# Substitutions in a minibinder against a DUF4158 protein

The target was a DUF4158 domain-containing protein from the Bacillus cereus group.

Target sequence: MVSMQETAYPRLKSCPNYKELEKLFSPTSSEISWVKQKARNPFSQLGLLTMLKTFQCLNYFLPIRDTSSVIIEHIARKAKLDSPDQAEWDSYHRSGTGIRQIAMIREYRQAKIFNNQTHQIM

Starting binder: MSEEERKELIEDILFKREVQNELLDLFLDEVESGELSPEAFWDERDIVSEIFKKYPAKEAIKRHLERLKKRKSKVTSKVYKIAKEKFGEDL

Every structure and every effect on binding described here was predicted by computation, not measured.

## F to V at position 41

Predicted binding after F to V at position 41 was weaker. In the starting binder, F41 on helix 2 rested against the target's I99 and I102, a hydrophobic pair on one face of a helix. With valine, the binder could not be placed reliably, perhaps because the shorter side chain could not reach that pair. The starting sequence remained the working design.

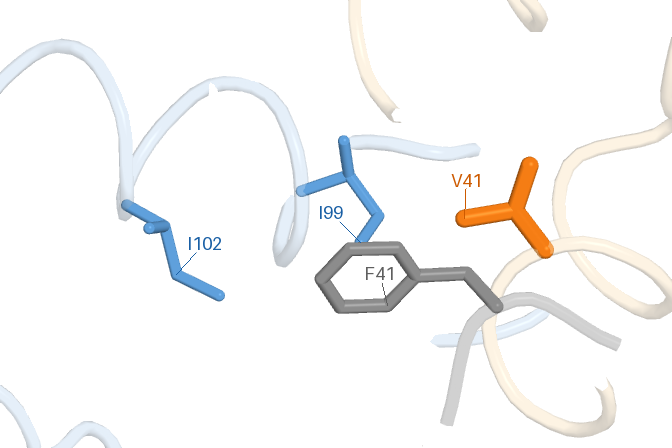
F to V at binder position 41, with the old side chain in gray, the new one in orange, and target I99 and I102 in blue. These views use one predicted model apiece and draw its polar contacts as dashes; a bond that most other predictions lack is treated as absent in the text.

## V to M at position 31 and W to L at position 42

Where these two substitutions were made, modelled affinity fell sharply. Binder V31, on helix 1, had touched target I99, while binder W42 had spanned target P63, I99 and I102. The candidate gave no dependable complex and was dropped. Losing the broad indole ring was a plausible cause, though the methionine may also have contributed.

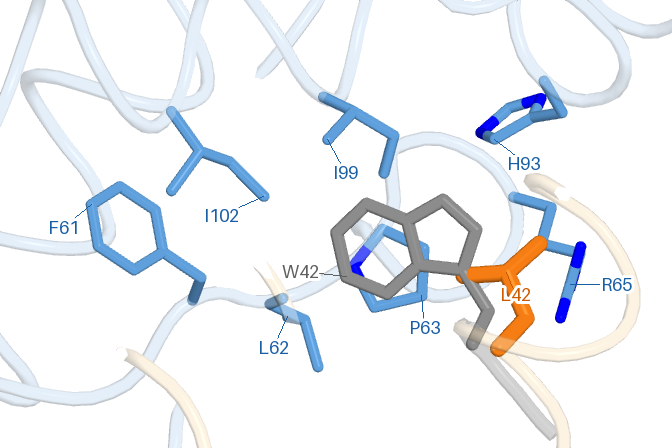
W to L at position 42, overlaid on the earlier pose near target P63, I99 and I102.

## Q to M at position 20 and N to T at position 21

With this pair, recognition of the target was predicted to deteriorate greatly. On binder helix 1, Q20 had only grazed target Y60, while N21 had hydrogen-bonded to the backbone of target N59. No trustworthy arrangement emerged, so the new contacts were unknown. Threonine's branching may have suited neither that bond nor the helix, but its effect was not isolated. Neither substitution was kept.

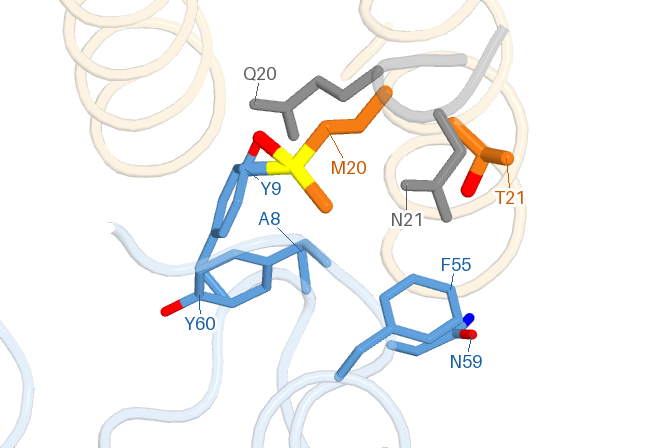
Q to M at position 20 and N to T at position 21, beside target F55, N59 and Y60.

## K to D at position 16 and D to R at position 46

For this candidate, computed binding persisted about unchanged. Binder K16 had hardly reached target Y9, whereas D16 lay against it and formed a hydrogen bond. Binder D46 had sat near the like-charged target D66, and R46 made contact with that residue instead.

Elsewhere, binder W42 gained target M51 and binder F52 gained target Y9, but the binder's I13, R17 and N21 lost their respective links to target A8, Y60 and N59. Gains and losses may have cancelled, and the working design stayed as it was.

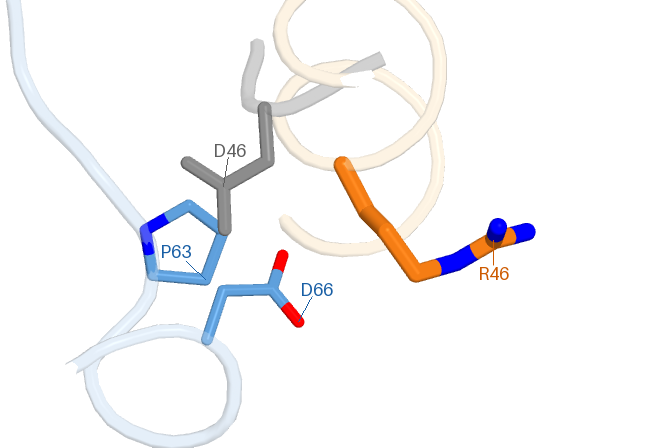
D to R at position 46 near target P63 and D66, with the old binder overlaid on the new pose.

## F to K at position 41

Binding after F to K at position 41 was predicted to be much weaker. The complex was too uncertain to read, but a charged group had replaced the ring beside target I99 and I102. Since lysine fared worse than valine, the site seemed to tolerate charge even less than a loss of bulk. The binder kept F41.

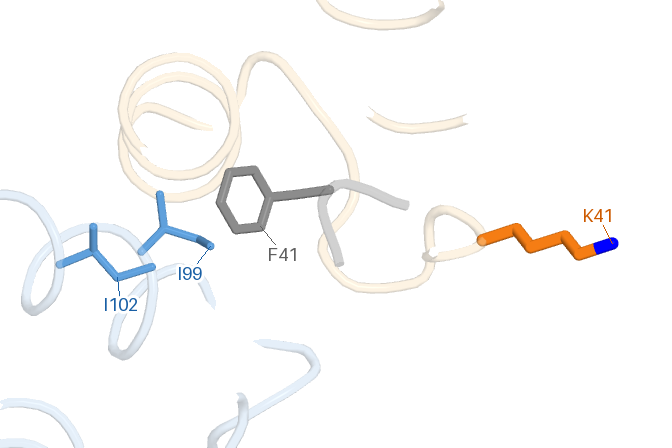
F to K at position 41, overlaid on the earlier pose beside target I99 and I102.

## N to L at position 21 and D to F at position 25

Where these substitutions were made, predicted affinity climbed. Binder position 21 traded its hydrogen bond to target N59 for leucine packing against the target's F55, Y60 and F61. Binder position 25 gave up a salt bridge with target R106, and its new ring lay against target F61 and R106.

The binder shifted, bringing its D29 into a salt bridge with target R106, its L24 onto target Y60 and its W42 onto target L62. Binder I13 left target A8 and Y9, and binder R17 left target Y60. Covering the aromatic patch likely outweighed the lost polar bonds, though neither substitution could be credited alone. Both entered the working design.

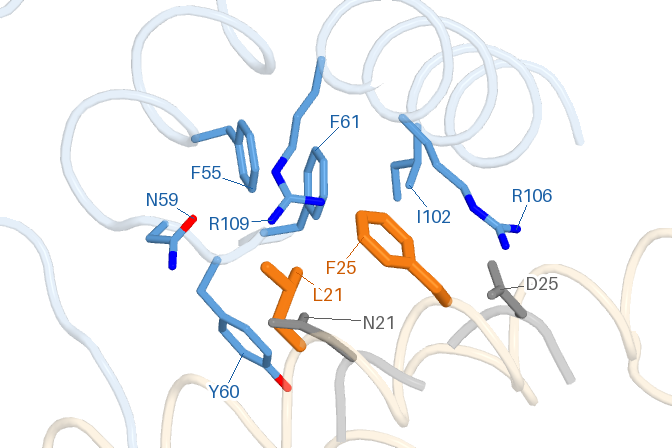
N to L at position 21 and D to F at position 25, with target F55, Y60, F61 and R106.

## R to F at position 17 and F to Q at position 25

With these changes, recognition was expected to deteriorate severely. Binder R17 had leaned on target P10, and binder F25 on target F61 and R106. The candidate had no convincing placement and was set aside. Removing the charge at 17, putting a polar amide in place of the ring at 25, or both could have been responsible.

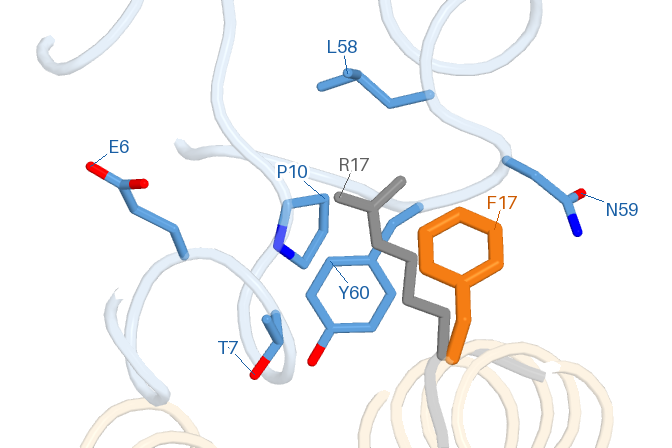
R to F at position 17, overlaid on the earlier pose near target P10, L58 and Y60.

## L to D at position 21

For the L to D candidate at position 21, modelled binding deteriorated greatly. Binder L21 had nestled among target F55, Y60 and F61, and no reliable complex was found with aspartate. Burying a carboxylate against aromatic rings would cost it its water without supplying a countercharge, which probably explained the result. The leucine stayed.

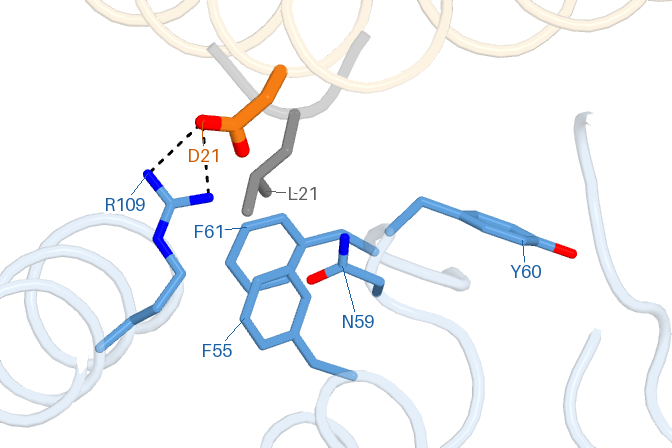
L to D at position 21, facing target F55, Y60 and F61.

## R to V at position 17

Computed binding after R to V at position 17 was much weaker. Valine kept arginine's contact with target P10 and added target Y9, while on the other helix, binder P38 lost target S95 and binder W42 lost target L62. These modest changes did not readily explain so large a drop. The binder retained R17.

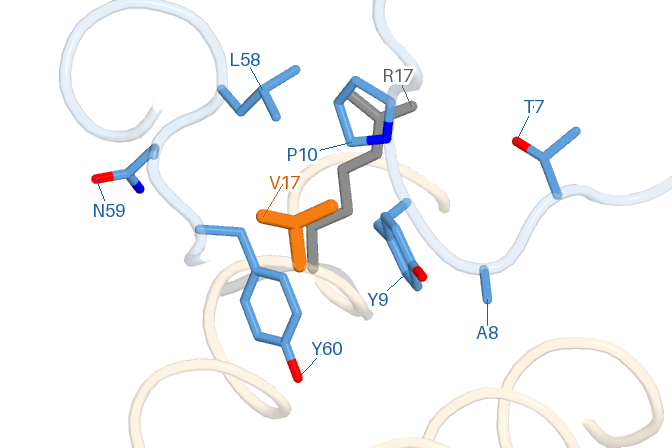
R to V at position 17, near target Y9, P10 and L58.

## R to I at position 45

Where R to I was made at position 45, expected affinity rose. Binder R45 had rested on target Y60 and hydrogen-bonded to the backbone of target F61, yet I45 made no consistent contact with the target.

The binder resettled around target R106, which gained a hydrogen bond from the backbone of binder F25, packing from binder L28 and a salt bridge with binder E32. The binder's L24, L28 and V31 lost target Y60, I102 and I99, respectively. The benefit therefore seemed indirect, with removal of the arginine perhaps allowing a more favorable seating. This candidate became the working design.

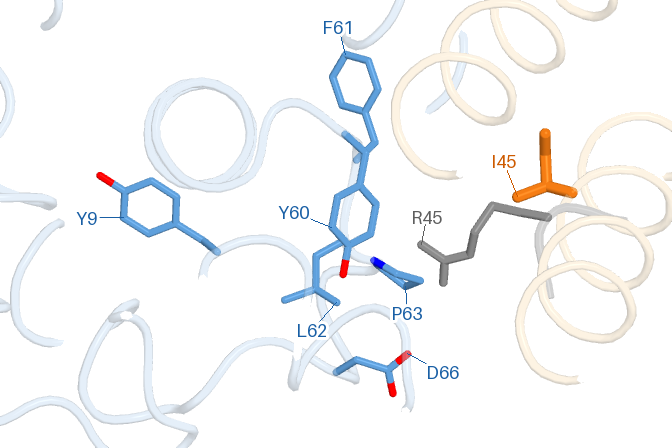
R to I at position 45, with target Y60, F61 and P63.

## P to D at position 38

With P to D at position 38, recognition was predicted to improve. The proline, early in binder helix 2, had only brushed target I99. Aspartate packed against it, and binder L28 regained target I102. Aspartate often suits the first turn of a helix but is no natural partner for isoleucine, so the gain may have come from a closer overall fit. D38 was carried forward.

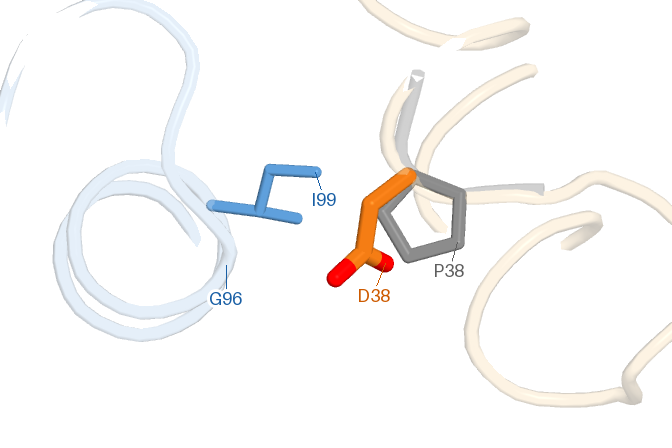
P to D at position 38, beside target G96 and I99.

## W to I at position 42

For the W to I candidate at position 42, predicted binding deteriorated sharply. In the working design, binder W42 hydrogen-bonded to the backbone of target R94 and S95 and covered target R94, G98, I99 and I102. Isoleucine left the binder without a credible docking position and was rejected. Hydrophobicity alone apparently could not replace a broad ring that also donates a hydrogen bond.

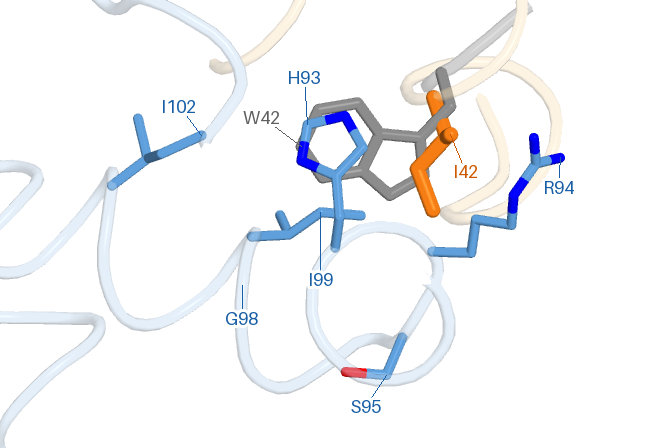
W to I at position 42, among target R94, S95, G98, I99 and I102.

## W to N at position 42

Modelled binding after W to N at position 42 was weaker. Asparagine still touched target R94 and bonded to its backbone, but lost the tryptophan's other contacts. Binder D38 picked up a salt bridge with target R100. The drop was milder than with isoleucine, suggesting that hydrogen bonding supplied part of tryptophan's value and ring packing another part. The binder kept W42.

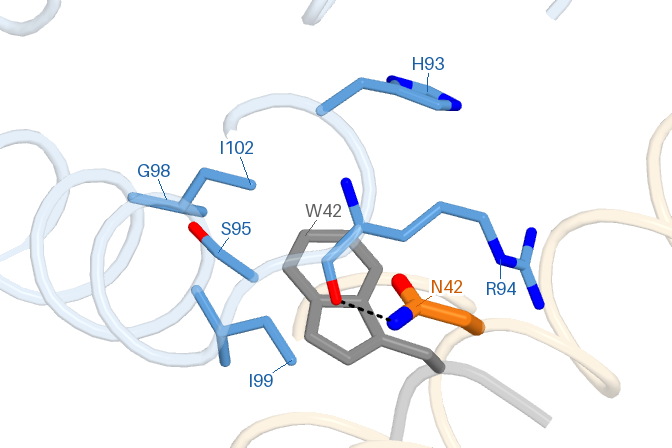
W to N at position 42, with target R94, S95, I99 and I102.

## D to A at position 46

Where D to A was made at position 46, computed affinity declined. By this stage binder D46 formed a salt bridge with target R94, and alanine found no lasting partner. The acid had been replaceable in an earlier paired candidate, plausibly because it then sat beside target D66. Its worth seemed to depend on the pose, and it was retained.

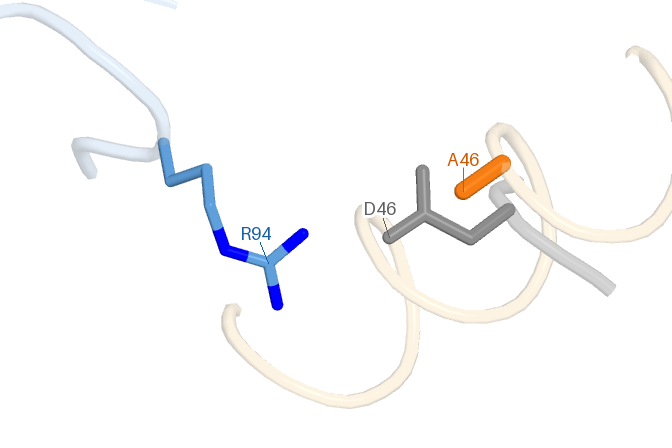
D to A at position 46, next to target R94.

## Q to I at position 20 and I to F at position 45

With this pair, recognition was expected to deteriorate. Binder position 20 switched from target Y60 to Y9. Binder I45 had scarcely met target Y60, while F45 reached target F61 and P63. Target I102 gained binder F41 but lost binder L28. The added hydrophobic contact apparently did not repay what was disturbed, though neither substitution could be blamed separately. Both were discarded.

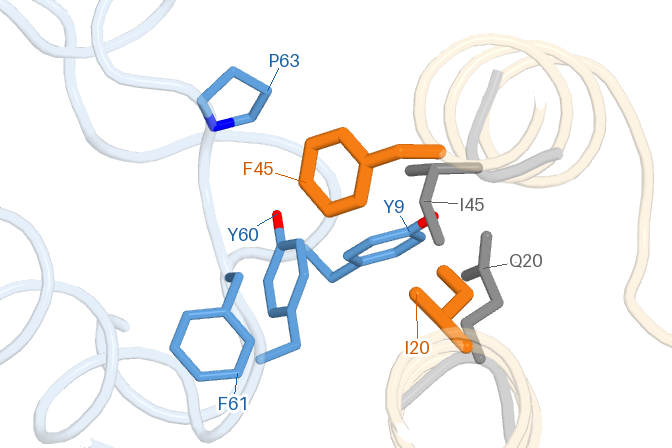
Q to I at position 20 and I to F at position 45, with target Y9, Y60, F61 and P63.

## F to M at position 25

For the F to M candidate at position 25, computed binding worsened greatly. Methionine still touched target F61 and R106, but the binder's backbone hydrogen bond to target R106 disappeared. A flat, rigid ring may have supported the aromatic and guanidinium groups in a way that a flexible chain could not. The binder kept F25.

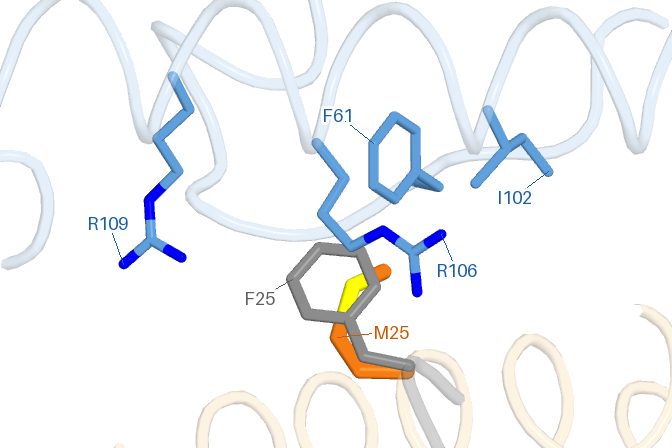
F to M at position 25, beside target F61 and R106.

## L to M at position 21 and L to Y at position 28

Predicted binding after these substitutions was far weaker. Binder M21 held target F55, Y60 and F61 but lost N59. Binder L28 had contacted target I102, A103 and R106, whereas Y28 met target I99 and A103. The binder moved, bringing its L24 and F25 onto target I102 and breaking the salt bridge from its E32 to target R106. Tyrosine's bulk may have forced the shift, but the two effects were not separated. Neither change was adopted.

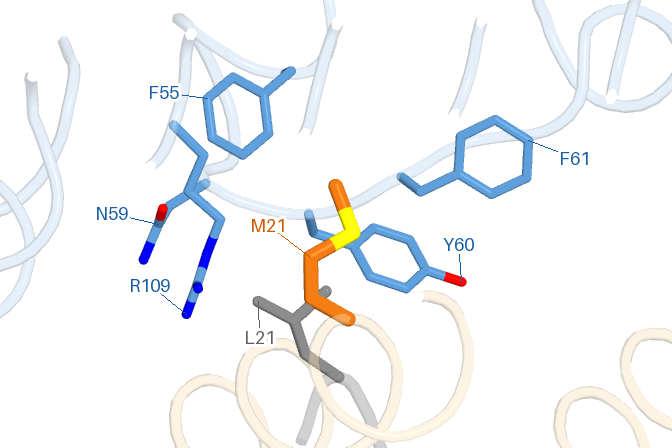
L to M at position 21, among target F55, N59, Y60 and F61.

## I to L at position 13 and V to L at position 31

Where these leucines were introduced, modelled affinity dropped. Binder I13 and V31 had only skimmed target M4 and I99, respectively. Binder L13 now packed against target Q5 and binder L31 against target I99, but binder L28 lost target I102 and binder W42 lost target G98. Gains at the edges may have come at the center's expense, and the working design was unchanged.

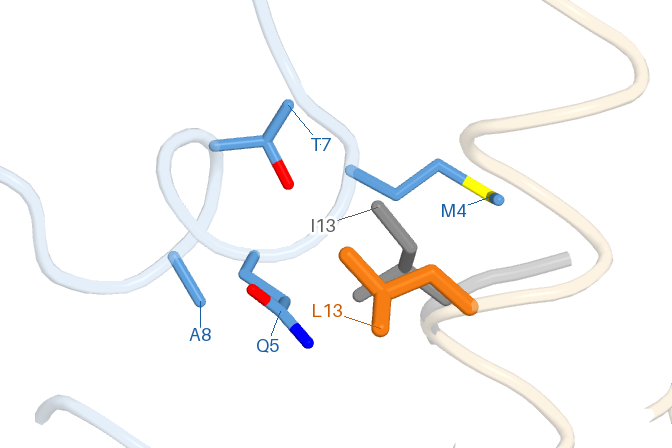
I to L at position 13, near target M4, Q5 and A8.

## The resulting design

The best design overall carried N to L at position 21, D to F at position 25, P to D at position 38 and R to I at position 45. It was predicted to bind far better than the starting binder, with a confidently modelled interface.

Final binder: MSEEERKELIEDILFKREVQLELLFLFLDEVESGELSDEAFWDEIDIVSEIFKKYPAKEAIKRHLERLKKRKSKVTSKVYKIAKEKFGEDL

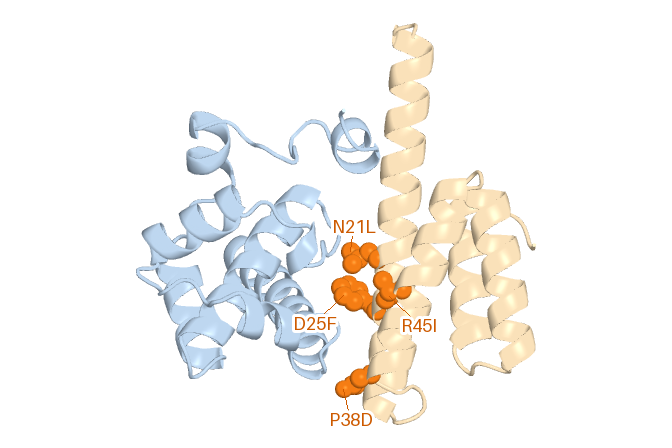
The whole final complex, with the target in pale blue, the binder in pale orange and the side chains that differ from the start as orange spheres.

## What this target wants from a binder

On binder helix 1, the predictions favored a hydrophobic stripe: leucine at 21 against target F55, Y60 and F61, phenylalanine at 25 against target F61 and R106, and leucines at 24 and 28 covering target F61 and the patch around I102. The binder's acidic D29 and E32 paired with target R106. Arginine was preferred at binder position 17, where it ended up bonding to the backbone of target L58.

On helix 2, they favored phenylalanine at 41 and especially tryptophan at 42, which combined packing on target I99 and I102 with bonds to the neighboring loop's backbone. Aspartate suited binder position 38, and the binder's D43 and D46 paired with target R94. Binder position 45 did better with an isoleucine that hardly touched the target than with the well-connected arginine.

The predictions argued against charge at binder positions 21 and 41, against giving up the rings at 25, 41 and 42, and against added bulk that loosened the contacts around target I102 and R106.